# Refining a minibinder against a bacterial NTF2 family protein

The starting design was an 81-residue minibinder with three helices, and how it sat on its target could not be modelled with confidence. That target was a bacterial protein of the nuclear transport factor 2 (NTF2) family. Every structure and binding effect described here was computed, not measured.

Target sequence: MSQQQNPDETADRLAIMDKIYRYCRSVDRLDVPVGHSVFHEDSHADFGASYVGTGRGWIDFICEEHKRFLHHSHQVTNVIIELDGDKAGSESYVFATLQRQDGDKVLQHEFWARYIDSWSKRNGDWAVDRRECIVDYGVIREVDVLPGDPRSRRDHSDPSYAVLKGK

Starting binder sequence: GREKEREAERALARLDRKLREYARVVGDERAERQARFNTELLIGAGKDSDDLDEYIEVIEDAADRVENLIERARREARRRQ

The predicted pose of the binder on its target:
């Protein structure tokens, strides 16, 4: 088996990293087309009790569900990628926070999870073939919510779209 | 109204029974706690909705997804004997 590194390995890693970040952006901005681009049409997503189905079906489901939260943020770190030609595996650590109204209180759900992904490059495009989401642990806490900048939007009026024009 | 509130309570009770059943089938109480954490997130977001029909639907959908997990776990257990 050849281990020859070709110049495109850096590009492949960056493309995969970009898709991992675009997933988080998709859910946080409720941008379904961006989320669909992260998953192949025939992909699989296993989020346990939350959802099992296609990756694009997960995007449809979870973006709709996120409309019920006041605020939410998904952040990834500790990404490890292993390339094998036009296939890859990755593990990403995810810290997610979601705030929901509960009577007079706001509850913040926080969870530490990992996305365990298999990838393939098809027609020059890297996307996820299978994602498993493993929640390692989480907490629920009552919080005081300070108002965010009113320009923060979960649609295309968000200021990020002025500088991220293709996505 | 009050009838929809009782319907929501019945839906929550069904979900609770399914979560407990899931742990029994898997043989691991951590399965229940993790699934409950996930389902509480999704259904909790609908708890203060002005639309009780939507809240009930979210709860029933969660119970159906847990039932699918139970069926998967039972198939895996039968394959092992």
């Amino acid at each position: 088996m050849s281990q020859q590194q070709n110049p495109d390995e850096t590009a492949d890693r960056l493309a995969i990293m970009d898709k991992i970040y675009r997933y988080c952006r998709s859910v946080d901005r409720l941008d379904v087309p961006v989320g669909h681009s992260v998953f192949h049409e025939d992909s699989h997503a296993d989020f346990g009790a939350s959802y099992v189905g296609t990756g694009r079906g997960w995007i449809d489901f979870i973006c709709e569900e996120h409309k019920r939260f006041l605020h939410h943020s998904h952040q990834v770190t500790n990404v490890i990628i292993e390339l094998d030609g036009d296939k890859a595996g990755s593990e990403s650590y995810v810290f997610a926070t979601l705030q929901r109204q509960d009577g007079d209180k706001v509850l913040q759900h926080e969870f530490w999870a990992r996305y365990i992904d298999s990838w393939s490059k098809r027609n020059g495009d890297w996307a996820v073939d299978r994602r498993e989401c493993i929640v390692d642990y989480g907490v629920i806490r009552e919080v005081d919510v300070l108002p965010g900048d009113p320009r923060s939007r979960r649609d295309h009026s968000d200021p990020s779209y002025a500088v991220l024009k293709g996505k | 109204g009050r009838e929809k509130e009782r319907e929501a309570e019945r839906a929550l009770a069904r979900l609770d029974r399914k979560l407990r059943e899931y742990a029994r089938v898997v043989g691991d109480e951590r399965a229940e706690r993790q699934a409950r954490f996930n389902t509480e997130l999704l259904i909790g977001a609908g708890k203060d909705s002005d639309d009780l029909d939507e809240y009930i639907e979210v709860i029933e959908d969660a119970a159906d997804r847990v039932e699918n997990l139970i069926e998967r776990a039972r198939r895996e257990a039968r394959r092992r004997q």

Each step made substitutions in the parent, meaning the best design up to that point, and was judged against it. Substitutions always refer to the binder.

## Step 1: N38Q

Our calculations indicated that N38Q favored complex formation, and this variant became the parent. The binder now had a well-defined pose, with Q38 on helix 2 hydrogen bonding to the backbone of target F47 and A49, packing against A49 and bonding to S50. Glutamine carries the same amide as asparagine but is one carbon longer, which probably brought these partners within reach.

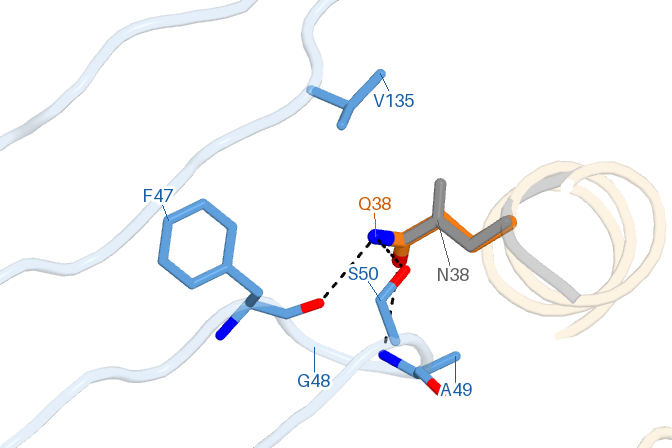
N38Q beside target F47, G48, A49, S50 and V135, with the old side chain gray, the new one orange and target residues blue. Throughout, dashed lines are the polar contacts of just the one model drawn; some don't hold up in repeat predictions, and the text doesn't count them.

## Step 2: L69Q/R72N

Carrying L69Q/R72N, the modelled complex appeared about as stable as the parent's, so the parent stayed. On helix 3, L69 had rested on target G48 and A49, whereas Q69 rested on A49 and V52. N72 gave up the arginine's salt bridge to target D46. Binder Q38 lost its backbone hydrogen bonds but gained packing on target V135, and binder F37 left target I140. The contacts do not explain why these losses cost so little.

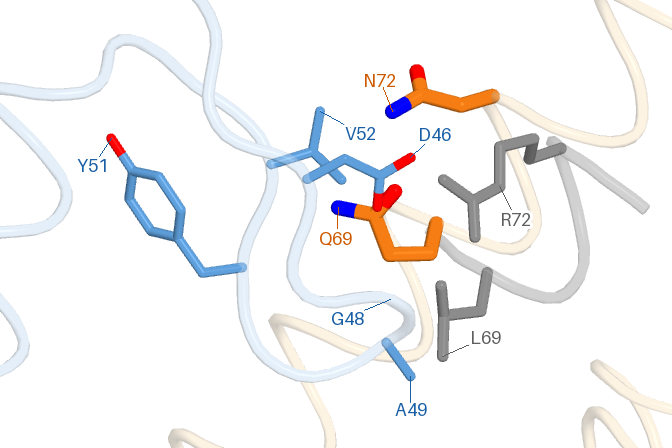
L69Q/R72N with target D46, G48, A49, Y51 and V52.

## Step 3: E40W/R65F

As I read the prediction, E40W/R65F was a large loss for binding, and it was dropped. E40 on helix 2 had only grazed target R100, H109 and I140, while R65 on helix 3 had bonded to the backbone of target A49 and S50 and leaned on F61. With aromatic rings at both positions, no reliable pose emerged, and either substitution could have been responsible.

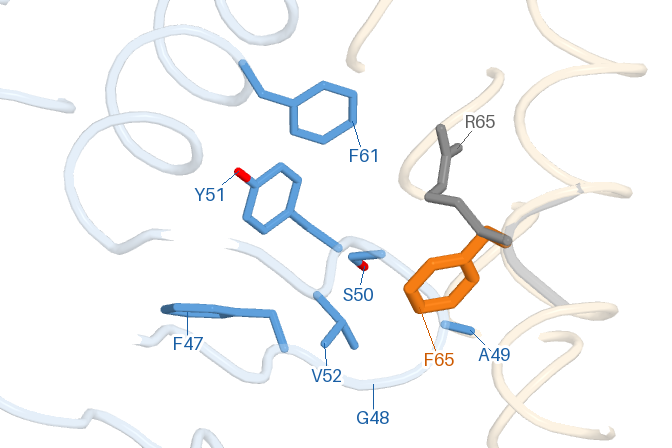
R65F, with the variant laid onto the earlier design's pose, near target A49, S50, Y51 and F61.

## Step 4: R20E/L41T

For R20E/L41T, the predicted effect on binding was favorable, and both were carried forward. Position 20 on helix 1 made no lasting target contact before or after. On helix 2, L41 had packed against target F69, L98 and H109; T41 packed against F69, H109 and F111 and hydrogen bonded to H109. Binder D48 stopped packing on target Q101. Threonine's methyl and hydroxyl plausibly suited a patch that is both aromatic and polar, although neither substitution was tested alone.

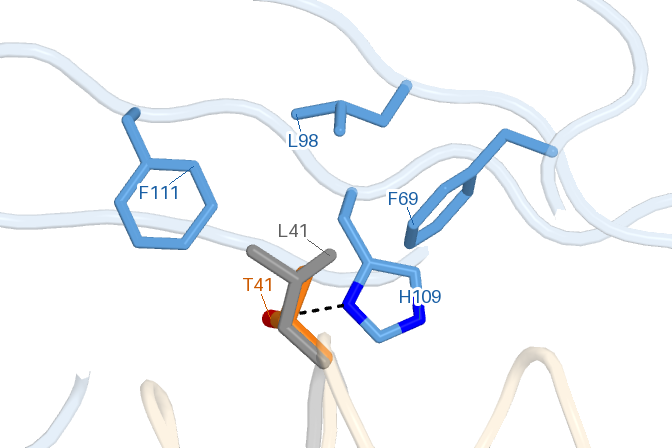
L41T among target F69, L98, H109 and F111.

## Step 5: A35K/E40R

The A35K/E40R variant was expected to be far less able to bind, and it was discarded. Both positions lie on helix 2. A35 had brushed target A49, and E40 in this parent formed a salt bridge with target R100 and packed on I140. The variant had no dependable pose. An arginine facing R100 would replace attraction with repulsion, but the long lysine may also have interfered.

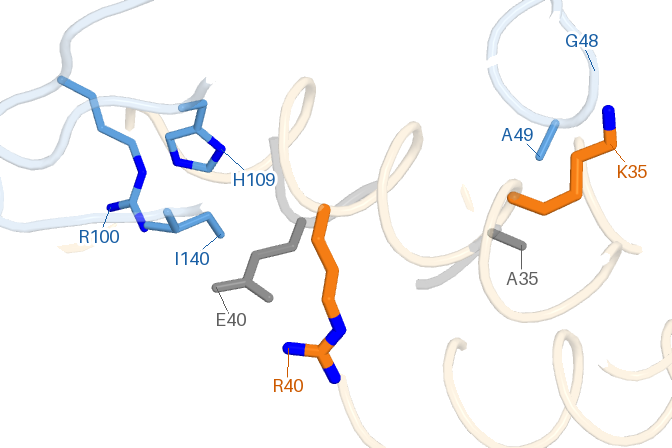
A35K/E40R near target G48, A49, R100, H109 and I140.

## Step 6: T41F

Our calculations indicated that T41F strongly disfavored complex formation, so threonine stayed. The ring kept the packing on target F69, H109 and F111 and added I62 and L98, while binder D48 and E54 gained packing on target Q101 and R68, respectively. However, the hydrogen bond to H109 disappeared. More contact did not help, perhaps because this spot prefers a small polar residue to a bulky nonpolar one.

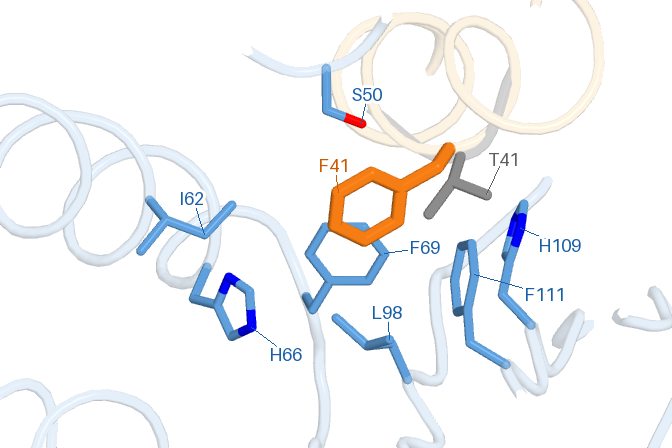
T41F surrounded by target I62, F69, L98, H109 and F111.

## Step 7: Q38M/D48P

With Q38M/D48P, the modelled complex appeared much less stable than the parent's, and the pair was rejected. M38 packed on target F111 but made none of glutamine's hydrogen bonds. In the binder's loop, P48 lost aspartate's faint contact with target Q101 and G103. Binder E40 and G44 also lost their bonds to target R100, and binder K47 its salt bridge to target D102. The missing amide, a loop stiffened by proline, or both could account for this.

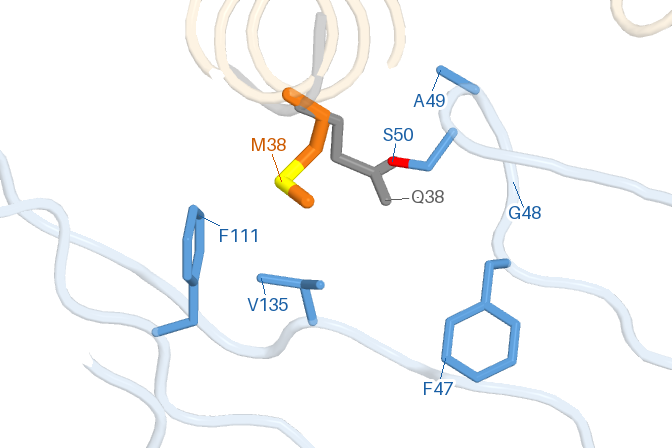
Q38M beside target F47, A49, S50 and F111.

## Step 8: L42T

I read L42T as a predicted loss for binding, and leucine was retained. L42 on helix 2 had packed against target S50, F61 and E65, whereas T42 only hydrogen bonded to E65. That bond apparently could not repay the lost packing, so an exchange that had accompanied a gain at position 41 did not transfer to its neighbor.

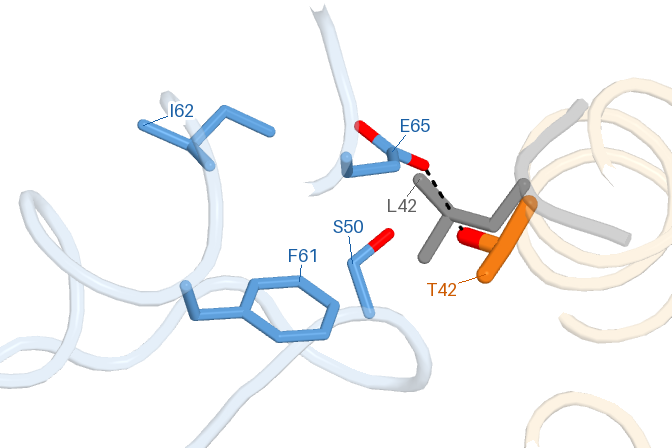
L42T with target S50, F61, I62 and E65.

## Step 9: Q38K/L42F

The computed effect of Q38K/L42F on binding was strongly unfavorable, leaving the parent in place. K38 still bonded to the backbone of target F47 and packed on A49 and V135, but lost the bonds to A49 and S50. F42 exchanged target F61 for I62 and F69, and binder Q34 gained a bond to the backbone of target V135. Lysine can donate hydrogen bonds but cannot accept them as glutamine does, which may have mattered, as may the ring's bulk.

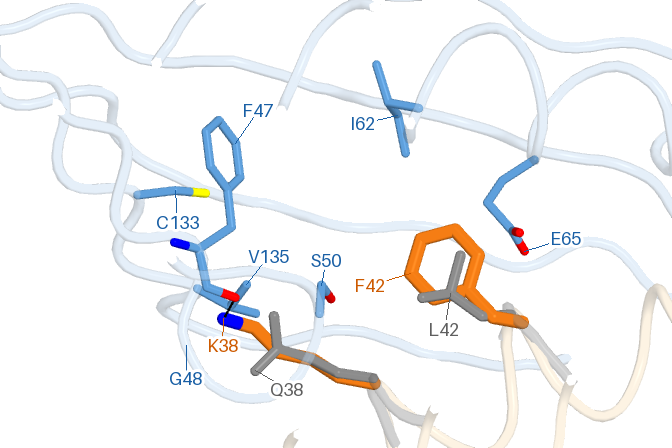
Q38K/L42F near target F47, S50, I62, E65 and V135.

## Step 10: E54D

The E54D variant was predicted to be about as able to bind as the parent, and it was not adopted. Both acids formed a salt bridge from helix 3 to target R68. The flexible arginine presumably accommodated the shorter side chain.

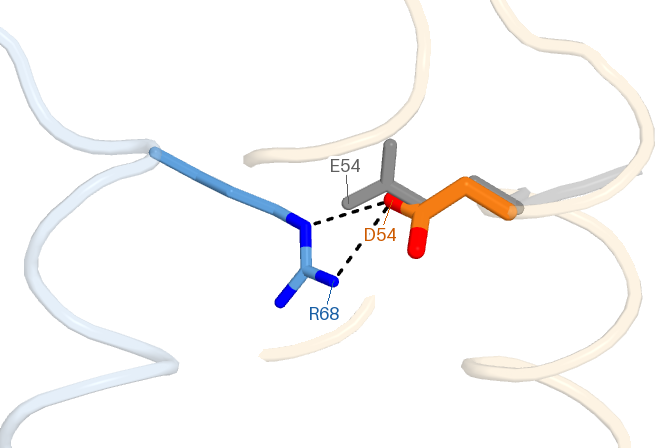
E54D opposite target R68.

## Step 11: R65K/R72A

Our calculations indicated that R65K/R72A disfavored complex formation, so both arginines stayed. K65 packed on target S50, Y51 and F61 but lacked arginine's bond to the S50 backbone, and A72 lost the salt bridge to target D46. That bridge had gone without a net penalty in step 2, which points tentatively to position 65.

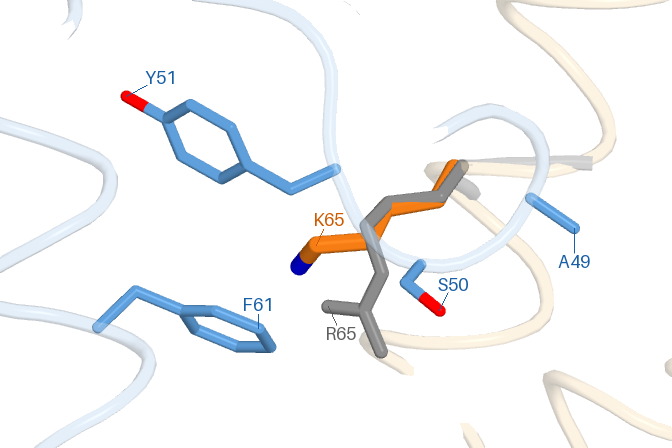
R65K beside target A49, S50, Y51 and F61.

## Step 12: G44A

Carrying G44A, the complex appeared less stable in the model, and glycine was kept. The backbone of G44 on helix 2 had hydrogen bonded to target R100, whereas A44 merely packed against it. Binder E40 lost its salt bridge to R100, and binder T41 its packing on target F69. Alanine usually stabilizes helices, but here its methyl seemed to obstruct a close approach.

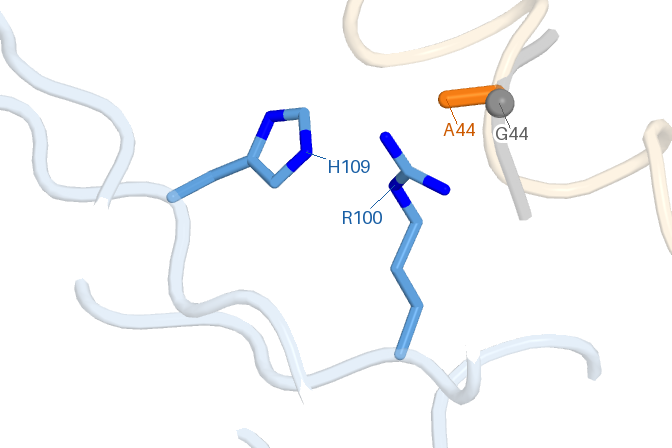
G44A next to target R100 and H109.

## Step 13: A35V

To my eye, the prediction made A35V a loss for binding, and it was set aside. Valine turned a glancing contact with target A49 into real packing, and binder R65 gained a bond to that residue's backbone. These contacts do not explain the decline, though valine's lower helix propensity might.

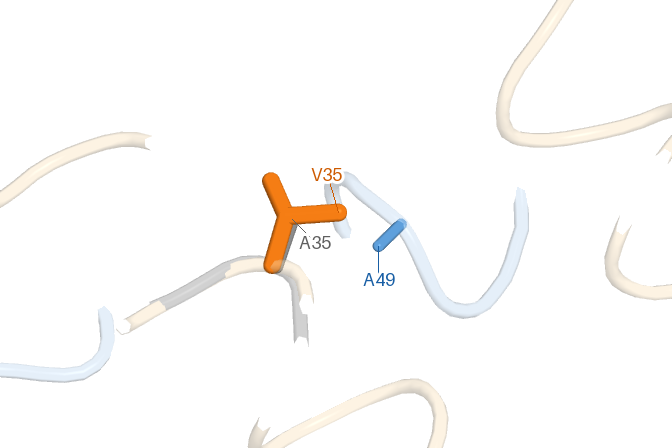
A35V facing target A49.

## Step 14: L69N

The predicted effect of L69N on binding was strongly unfavorable, so leucine remained. N69 bonded to the backbone of target G48 instead of packing on G48 and A49. Binder Q38 lost its packing on target A49 and its bond to S50, although binder D48 gained packing on target Q101. Since the longer glutamine had still covered A49 in step 2, lost packing seems a likelier cause than polarity alone.

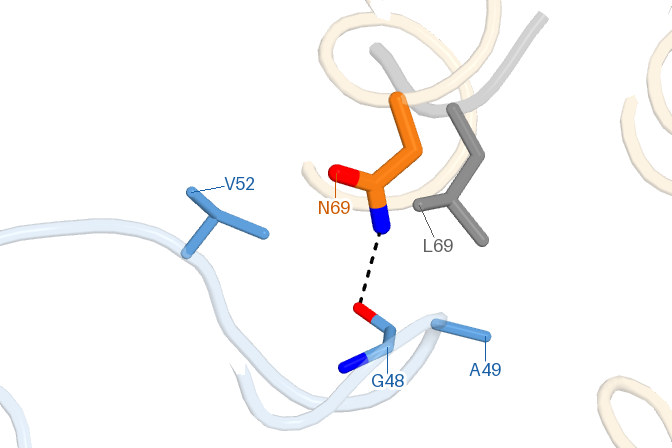
L69N with target G48, A49 and V52.

## Step 15: Q38Y

The Q38Y variant was expected to be far less able to bind, and it went no further. Glutamine had bonded to target F47, A49 and S50, but with tyrosine the binder could not be placed reliably. A large, rigid ring probably could not reproduce the amide's fit.

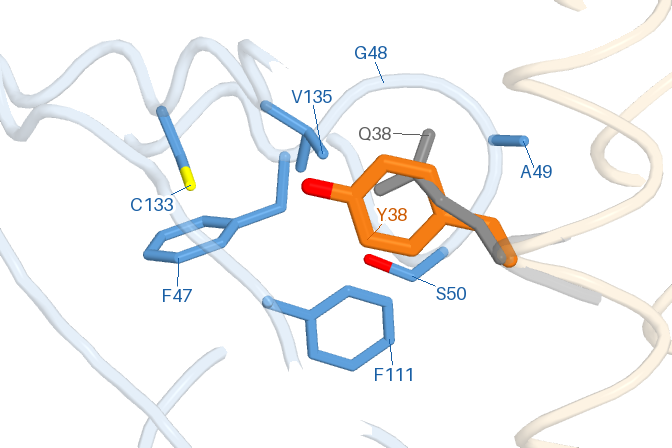
Q38Y near target F47, A49, S50, F111 and V135.

## Step 16: R65F

Our calculations indicated that R65F alone disfavored complex formation, and the parent stood. F65 packed on target A49, S50, Y51 and F61 but, like lysine, made no bond to the S50 backbone, suggesting that this bond mattered. Binder T41, L42 and K47 lost contacts with target F69, S50 and D102, respectively, while binder E54 gained packing on target R68. The pose survived, so E40W probably contributed to the larger loss in step 3, albeit in a different parent.

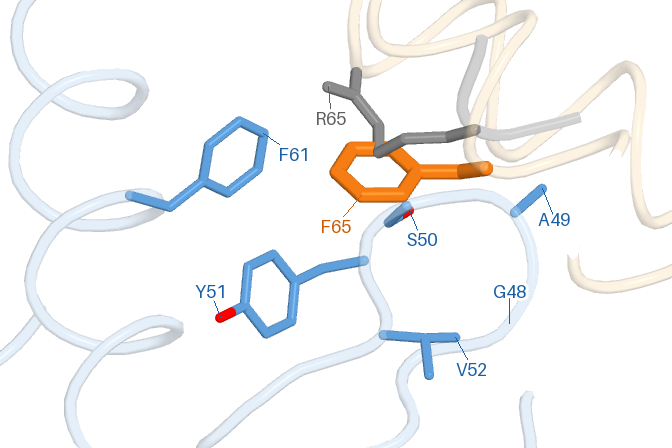
R65F against target A49, S50, Y51 and F61.

## Step 17: Q34T

With Q34T, the modelled complex appeared more stable, and the variant became the parent. Q34 on helix 2 had scarcely reached target V135, whereas T34 packed against it. A compact, branched side chain likely met the valine better than a long, flexible amide.

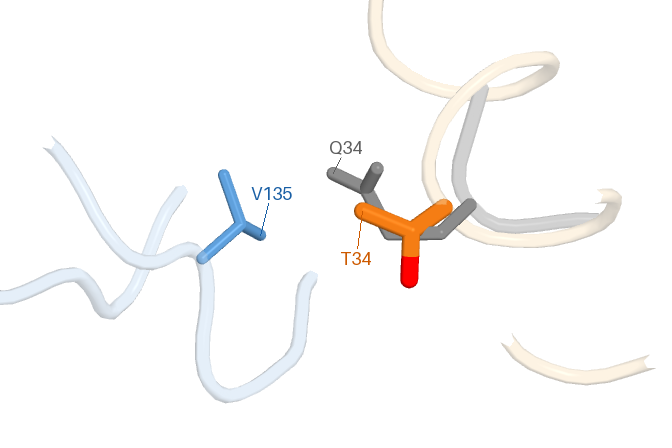
Q34T beside target V135.

## Step 18: A23G/E54D

As I see it, A23G/E54D was a predicted gain for binding, and both were kept. Position 23 on helix 1 had no stable target contact as either residue, and D54 preserved the salt bridge to target R68. E54D alone had been neutral in an earlier parent, hinting at a role for A23G or the combination, but the contacts offer no explanation.

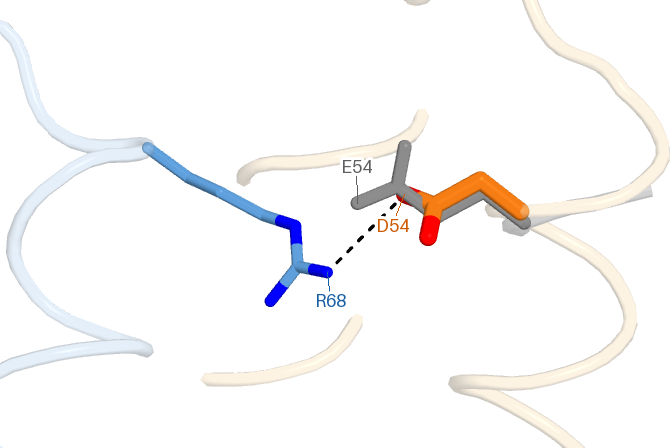
E54D paired with target R68.

## The final design

The best design combined R20E/A23G/Q34T/N38Q/L41T/E54D. It was predicted to bind far better than the start, with a confidently modelled interface.

Final binder sequence: GREKEREAERALARLDRKLEEYGRVVGDERAERTARFQTETLIGAGKDSDDLDDYIEVIEDAADRVENLIERARREARRRQ

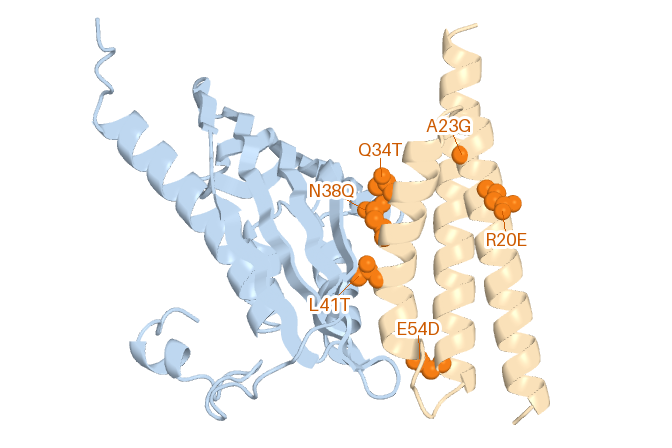
The whole final complex, with the target pale blue, the binder pale orange and side chains that differ from the start as orange spheres.

## What this target wants from a binder

The predictions favored an interface carried by helix 2. At its center, they preferred glutamine at binder position 38, bonding to the backbone of target F47 and A49; threonine at 41, bonding to target H109; and leucine at 42, packing on target F61. Binder T34 and F37 covered target V135, with the ring also reaching F111 and I140. An acid at 40 and glycine at 44 held target R100, and alanine was preferred at 35.

On helix 3, the predictions favored arginine at 65 for the backbone of target S50, a side chain at 69 long enough to pack on target A49, and either acid at 54 for target R68. Salt bridges from binder K47 and R72 to target D102 and D46 completed the rim, though the latter seemed dispensable.

They argued against aromatic rings at binder positions 38, 41 and 65, larger residues at 35 and 44, short polar ones at 42 and 69 and, less certainly, positive charge at 40. Extra packing repeatedly failed to make up for a lost, well-placed hydrogen bond.